# Side-chain replacements in a minibinder against a phage tail assembly protein

The target is a phage tail assembly protein from Cyanobacteriota.

Target sequence: MMENQSPITFSFSLPVGLLDSQDKRHRDGEMRLATGKDELYQTDPRSLENPAYGTLILLSRVIVQLGELSPVTPEDLEALFLTDWQYLQEVYNAINPPESTISTTGEL

Starting binder sequence: MSRRERFRRELERRAEAHRRRIREAAEGAEDEELDRALDRAYRRAARRLDAAAEDSPRFPAFARWVLRALDWIGAFLWRLAKLRARRRRQ

The two are predicted to dock like this:
Amino acid sequence: MMENQSPITFSFSLPVGLLDSQDKRHRDGEMRLATGKDELYQTDPRSLENPAYGTLILLSRVIVQLGELSPVTPEDLEALFLTDWQYLQEVYNAINPPESTISTTGEL
Amino acid sequence: MSRRERFRRELERRAEAHRRRIREAAEGAEDEELDRALDRAYRRAARRLDAAAEDSPRFPAFARWVLRALDWIGAFLWRLAKLRARRRRQ
């Protein structure tokens, strides 16, 4: 397995921290760039049934480490505090910039 | 069917799926706040798709971003619904 040689990662620190099933708090993690393969989360049967769960699948694929959690699973991420959830969305978008700049209408 | 129309239909499908899952997570309780929040997110996403230049080579990537933004909000509301339902049981 040569994953550690390939991906460039970006460090982040959760504002609150993820509590695991043993009440350990995990705050510091690493996120890699998403690829087109990662965005196939929509084809996972769990995502087709519940698109909200699909966002957990996506995060679990791109977060390579969070505290002592490696690998990170979608089930681990269910315990995210809402503030940390929003923070991770911001981190993801900063690393993988949205295409909103192609719209010139200003509809947001 | 145009590219915009395909993405608009997928957006609607996702919004309906989010609404269903949020209501299921609320365990039958009516939560007008969550319903309105999802509807606002859906309408904002729809406006973004409708305003974008569908002829642009960047349109598919932009449309996928719009869909993902809806999913992020839907996931937030789904988790909030679960939290509120747990508090009602206690």

All structures and outcomes described here come from computer prediction, not from measurement.

## Arg14Phe, Arg44Trp and Trp72Phe

The variant combining Arg14Phe, Arg44Trp and Trp72Phe underperforms the starting design in silico. Originally, Arg14 on binder helix 1 hydrogen-bonds to target Gln42, Arg44 on helix 2 has no lasting contact, and Trp72 on helix 3 lies against target Thr55, Leu59, Trp85, Gln89 and Tyr92. The variant cannot be placed reliably on the target, and no single replacement can be blamed. The starting design remains the parent, the best design so far and the basis for the next variant.

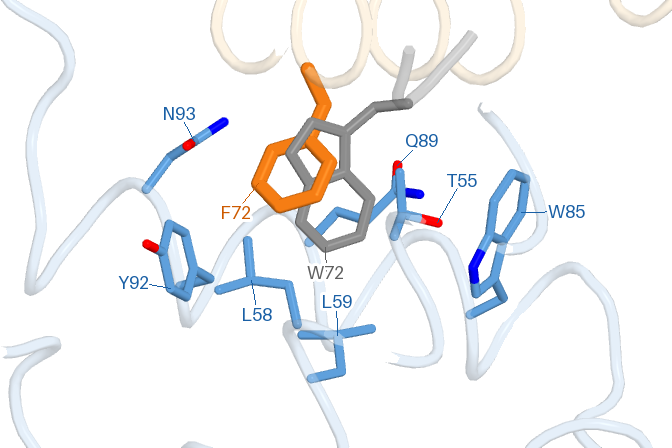
Trp72Phe, with the old side chain in gray, the new one in orange, and target residues including Thr55, Leu59, Trp85 and Tyr92 in blue. These views use one predicted model apiece and draw its polar contacts as dashes; only those that persist from model to model count as bonds in the text.

## Lys82Asp

Lys82Asp underperforms the parent in silico by a wide margin. Binder Lys82, on helix 3, has no steady partner, and the variant's binding mode is uncertain, so contacts do not explain the loss. The charge reversal may create repulsion with nearby target Glu78.

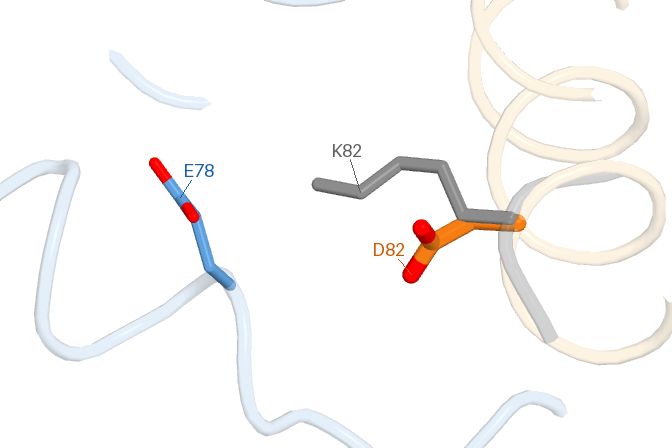
Lys82Asp near target Glu78, with the variant laid onto the parent's pose.

## Phe62Tyr

With Phe62Tyr, the design performs about as well as the parent in silico. Phe62, on binder helix 3, rests against target Ile102, whereas tyrosine only grazes target Glu99. Binder Arg58 also loses its packing with Ile102, while binder Arg79 and Leu80 gain contacts with target Glu78 and Leu82, respectively. These shifts may offset one another, and the parent is retained.

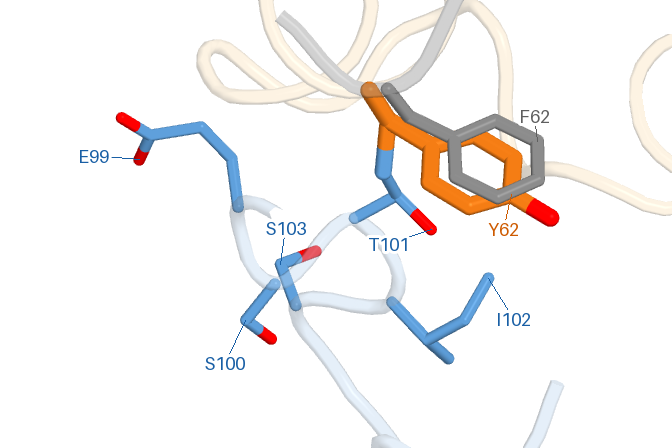
Phe62Tyr beside the target segment from Glu99 to Ser103.

## Arg68Glu

The Arg68Glu variant greatly underperforms in silico. Arg68, on binder helix 3, forms a salt bridge with target Glu39 and lies along target Leu58 and Tyr92. No dependable complex is predicted for the variant, but glutamate would face a like charge, probably turning attraction into repulsion.

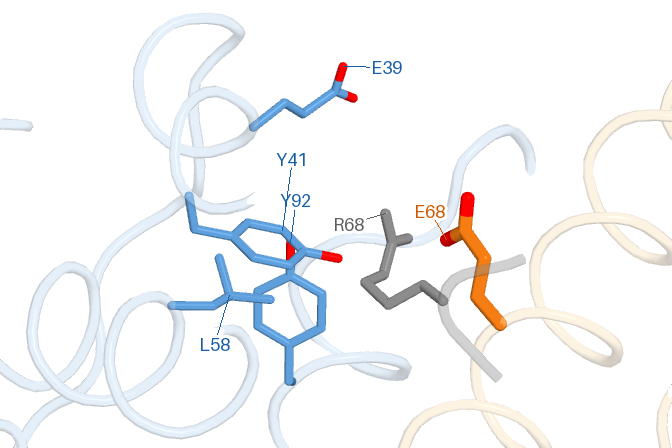
Arg68Glu with target Glu39, Tyr41, Leu58 and Tyr92.

## Arg44Ile, Arg48Met and Leu80Tyr

Together, Arg44Ile, Arg48Met and Leu80Tyr underperform the parent in silico. Neither arginine, both on binder helix 2, consistently meets the target, and binder Leu80 on helix 3 only brushes target Leu82. The variant's placement is uncertain, leaving the cause open. Lost positive charge, added hydrophobic surface and the bulk of tyrosine could each contribute.

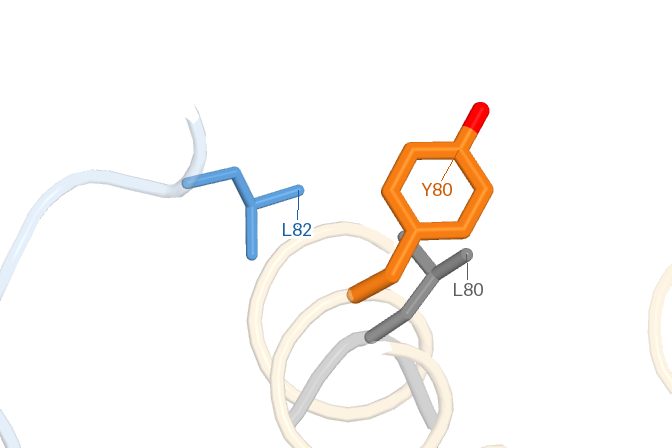
Leu80Tyr next to target Leu82.

## Phe76Tyr

Phe76Tyr outperforms the parent in silico and is carried forward. At this helix 3 position, both rings pack against target Leu82, Trp85 and Gln86, and binder Leu80 now settles against Leu82 as well. Tyrosine preserves the aromatic surface and adds a hydroxyl that may suit the partly polar surroundings, although no new hydrogen bond is seen.

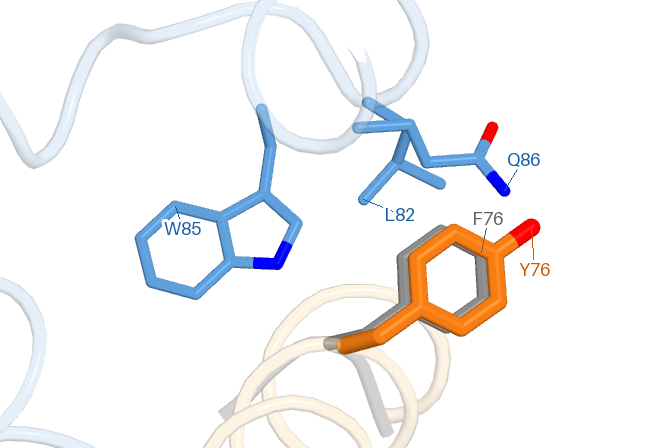
Phe76Tyr against target Leu82, Trp85 and Gln86.

## Arg21His

In silico, Arg21His outperforms the parent by a large margin, and this variant becomes the new parent. Arg21, on binder helix 1, forms a salt bridge with target Glu49, hydrogen-bonds to its backbone, and packs against it and target Asn50. Histidine gives up the salt bridge but keeps the backbone bond and the Asn50 contact, while binder Arg14 regains a hydrogen bond to target Gln42. The shorter, less flexible side chain may let helix 1 seat better.

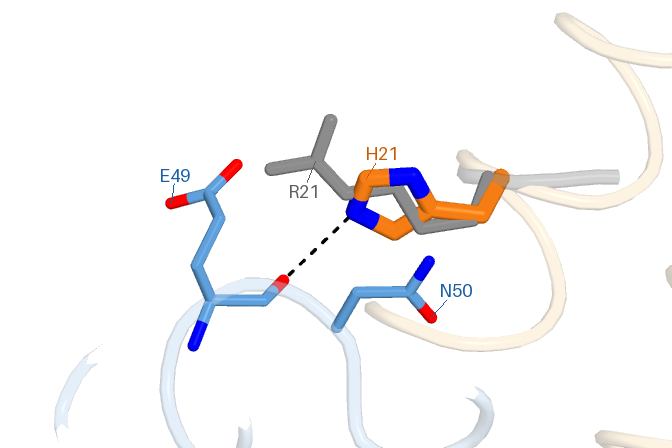
Arg21His beside target Glu49 and Asn50.

## Trp72Phe

On its own, Trp72Phe roughly matches the parent in silico and is not adopted. The smaller ring keeps tryptophan's contacts with target Leu59, Gln89 and Tyr92 and adds Thr55 and Leu58. Binder Arg68 also gains contact with target Leu58. Either aromatic residue seems to fit, which points to the other replacements as the source of the first variant's loss, though the parent has since changed.

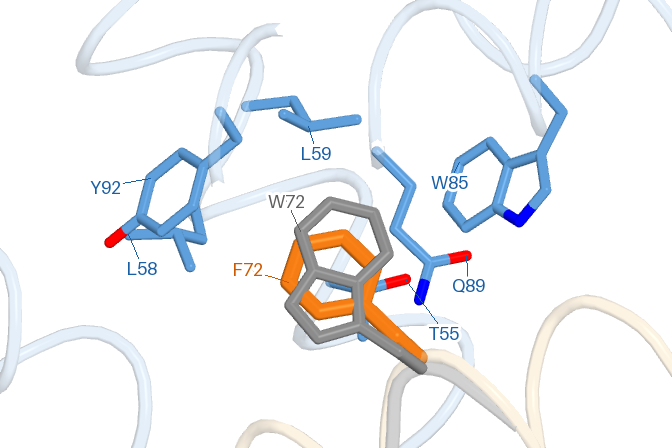
Trp72Phe among target Thr55, Leu58, Leu59, Trp85, Gln89 and Tyr92.

## His21Thr

His21Thr yields a variant that underperforms in silico. Threonine still touches target Asn50 but loses the hydrogen bond to the backbone of target Glu49, perhaps because it is too short. Binder Arg20 bonds to that backbone instead, apparently without making up the difference, and binder Leu80 loses its packing with target Leu82.

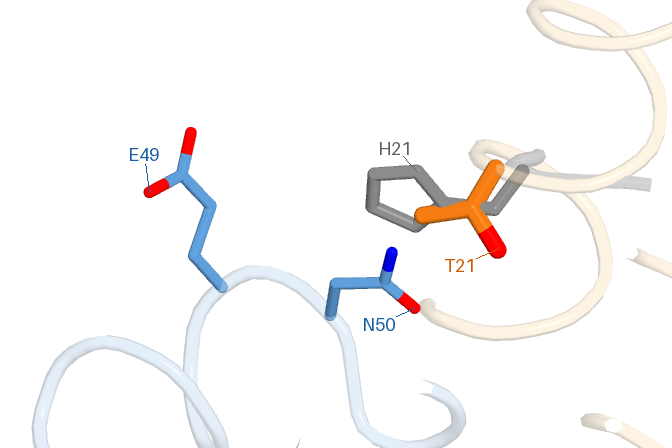
His21Thr with target Glu49 and Asn50.

## Arg79Gln

Arg79Gln leaves performance in silico essentially unchanged, so the parent stays. Arg79, on binder helix 3, hydrogen-bonds to the backbone of target Glu78 and Leu80 and packs against target Glu78, Leu82 and Trp85. Glutamine merely skims Glu78 and Leu82. Arginine's interactions may only just repay the cost of immobilizing and desolvating a long, charged side chain.

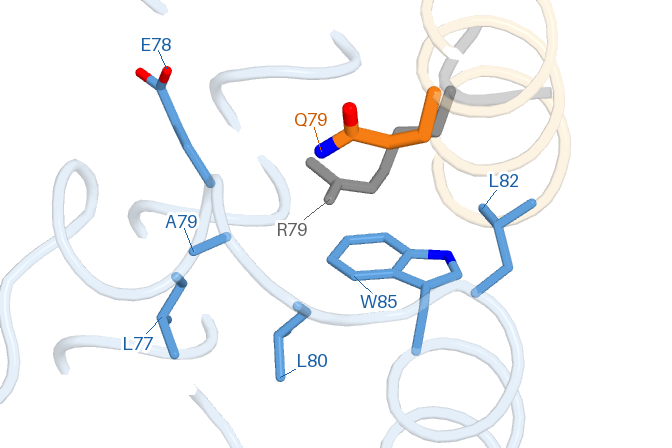
Arg79Gln near target Glu78, Leu80, Leu82 and Trp85.

## Arg58Lys

The Arg58Lys variant is on a par with the parent in silico and is set aside. On binder helix 3, lysine packs against target Ile102, which arginine scarcely reaches. The charge is conserved, and the closer contact with this target loop appears to matter little.

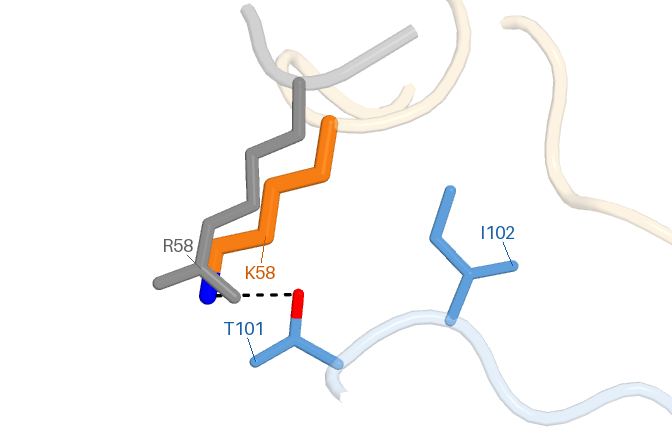
Arg58Lys beside target Thr101 and Ile102.

## Arg14Gln

With Arg14Gln, the design severely underperforms in silico. Binder Arg14 hydrogen-bonds to target Gln42 and leans on target Pro51, whereas glutamine maintains no contact. A new hydrogen bond from binder Asp71 to target Tyr41 and packing of binder Arg79 against target Leu80 do not compensate. Glutamine can form hydrogen bonds too, so arginine's reach or charge is probably what counts.

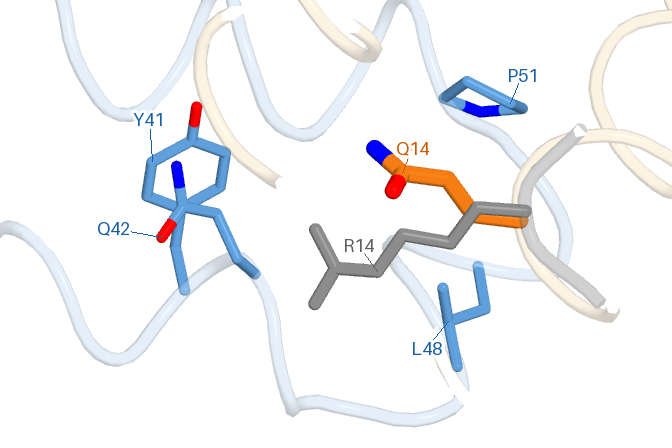
Arg14Gln with target Tyr41, Gln42, Leu48 and Pro51.

## Trp72Phe, Arg79Gln and Leu83Gln

Combining Trp72Phe, Arg79Gln and Leu83Gln gives a variant that outperforms the parent in silico, and all three helix 3 replacements are carried forward. Phe72 keeps the contacts with target Leu59, Gln89 and Tyr92 and adds Thr55. Gln79 gives up arginine's backbone hydrogen bonds, and Gln83, like the leucine before it, only grazes target Leu82.

The contacts do not readily explain the gain. The first two replacements are each neutral alone, so it may come from a more polar residue at position 83 or from the combination.

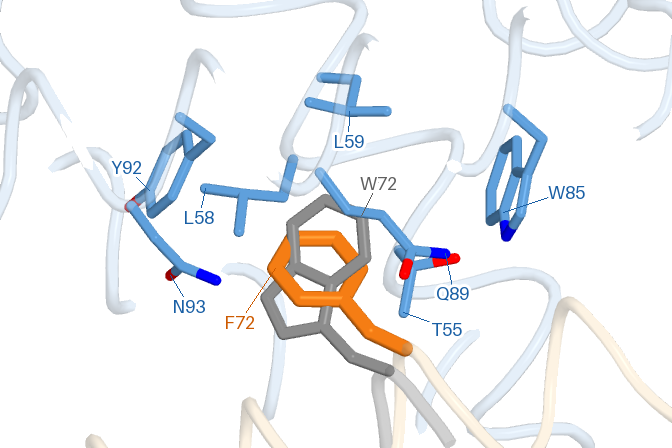
Trp72Phe amid target residues including Thr55, Leu59, Gln89 and Tyr92.

## Ala51Tyr, Phe62Met and Gly74Asp

Ala51Tyr, Phe62Met and Gly74Asp together underperform the new parent heavily in silico. Binder Ala51, on helix 2, has no regular partner, while Phe62 and Gly74 on helix 3 lightly touch target Glu99 and Ala52, respectively. The variant has no trustworthy docked arrangement. Aspartate might crowd a charge into space that suits glycine, but its effect cannot be separated from the others.

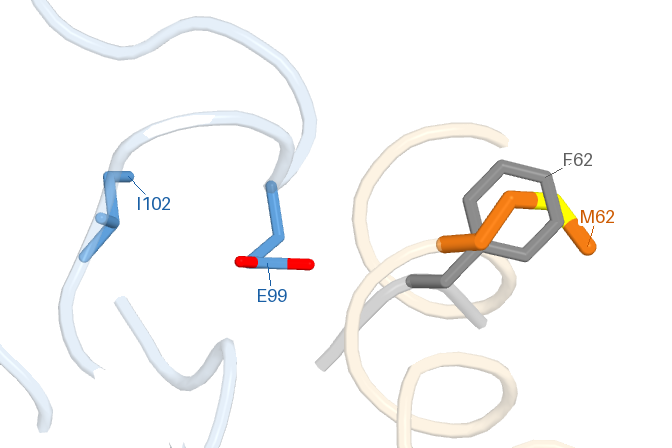
Phe62Met near target Glu99 and Ile102.

## His18Asn, Phe62Tyr and Phe72Met

The variant bearing His18Asn, Phe62Tyr and Phe72Met underperforms in silico. His18, on binder helix 1, packs against target Pro51 and Ala52, which asparagine hardly reaches. Tyr62 loses the faint contact with target Glu99. Met72 retains target Thr55, Gln89 and Tyr92 and adds a backbone hydrogen bond with Gln89, but loses Leu59. New contacts from binder Ser56, Asp71 and Gln79 do not rescue the variant. Loss of ring packing at position 18, 72 or both is a plausible cause.

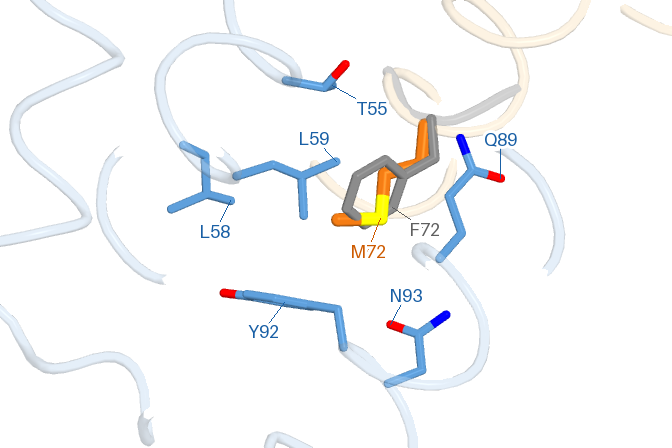
Phe72Met with target residues including Thr55, Leu59, Gln89 and Tyr92.

## Arg68Phe

In silico, Arg68Phe underperforms the parent. The ring still meets target Tyr92, but the salt bridge to target Glu39 and the contact with target Leu58 disappear, and binder Ala75 no longer packs against target Thr55. Taken with Arg68Glu, this suggests that the site favors a positive charge and that reversing it costs more than removing it.

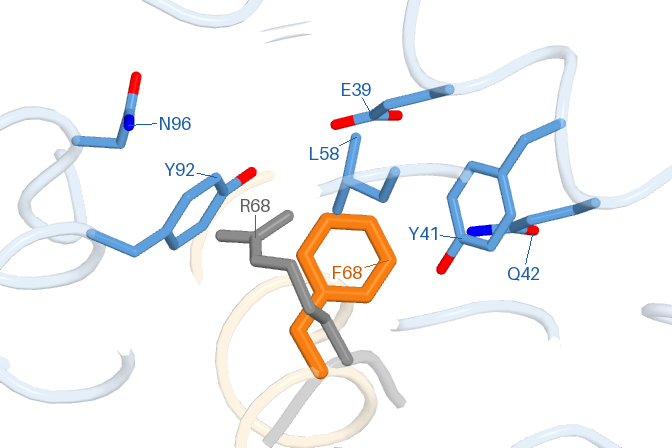
Arg68Phe near target residues including Glu39, Leu58 and Tyr92.

## His21Tyr, Tyr76Trp and Trp78Val

With His21Tyr, Tyr76Trp and Trp78Val, the design underperforms in silico by a wide margin. Tyr21 hydrogen-bonds to target Glu49 but lacks histidine's bond to its backbone. Trp76 keeps target Leu82 and Trp85 but loses Gln86. Trp78, on binder helix 3, covers target Ala52 and Tyr53, whereas valine holds neither. Binder Asp71 gains target Pro51, and binder Ala75 loses target Thr55. Each replacement removes an interaction, so all three may contribute.

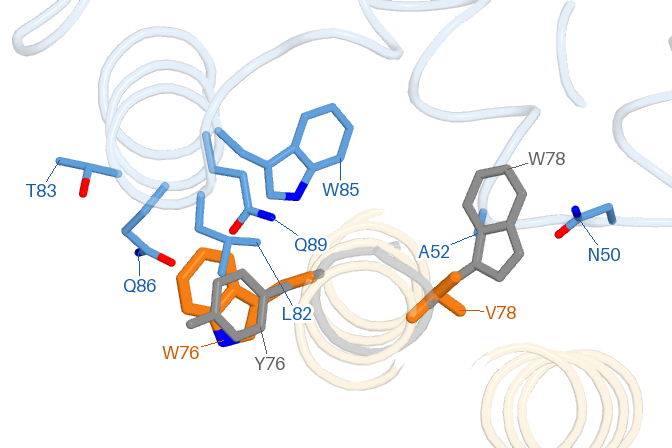
Tyr76Trp and Trp78Val with target residues including Ala52, Leu82, Trp85 and Gln86.

## Ala52Leu

Ala52Leu makes no appreciable difference in silico and is not kept. Binder position 52 lies in a loop, where neither alanine nor leucine makes lasting contact with the target, so the extra hydrophobic bulk probably goes unused.

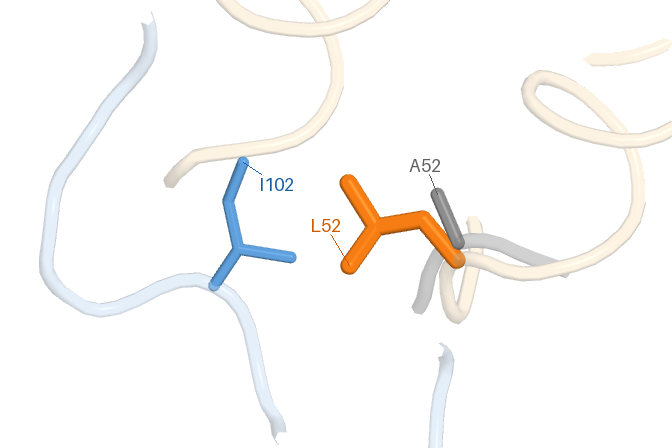
Binder Ala52Leu, shown with target Ile102.

## The final design

The best design carries Arg21His, Trp72Phe, Phe76Tyr, Arg79Gln and Leu83Gln. It far outperforms the starting design in silico, and its interface is predicted with confidence.

Final binder sequence: MSRRERFRRELERRAEAHRRHIREAAEGAEDEELDRALDRAYRRAARRLDAAAEDSPRFPAFARWVLRALDFIGAYLWQLAKQRARRRRQ

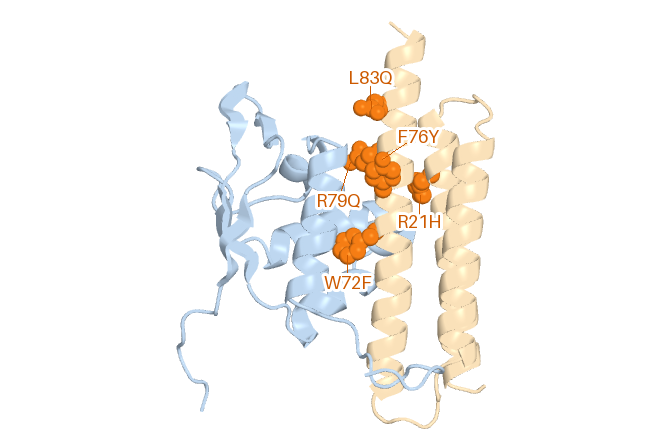
The whole final complex, with the target in pale blue, the binder in pale orange and side chains that differ from the start as orange spheres.

## What this target wants from a binder

The predictions favor an interface carried by binder helices 1 and 3. On helix 1, they favor a long, positive arginine at position 14 to reach target Gln42, and histidine at 21 to hydrogen-bond to the backbone of target Glu49. Binder His18 covers target Pro51 and Ala52, although its contribution is not tested alone.

On helix 3, they favor arginine at 68 opposite target Glu39, phenylalanine or tryptophan at 72 against target Leu59 and Tyr92, and tyrosine at 76 against target Leu82, Trp85 and Gln86. A large ring at 78 and a polar residue at 83 may also help, on the evidence of combined replacements. Binder positions 52, 58, 62 and 79 tolerate the single replacements tried.

The predictions argue against acidic residues at binder positions 68 and 82, against removing the charge at 68, and against shortening Arg14 or His21. They also caution against judging a design by its contacts alone: Arg21His gives up a salt bridge yet greatly improves predicted binding, while Lys82Asp is costly at a position with no steady contact.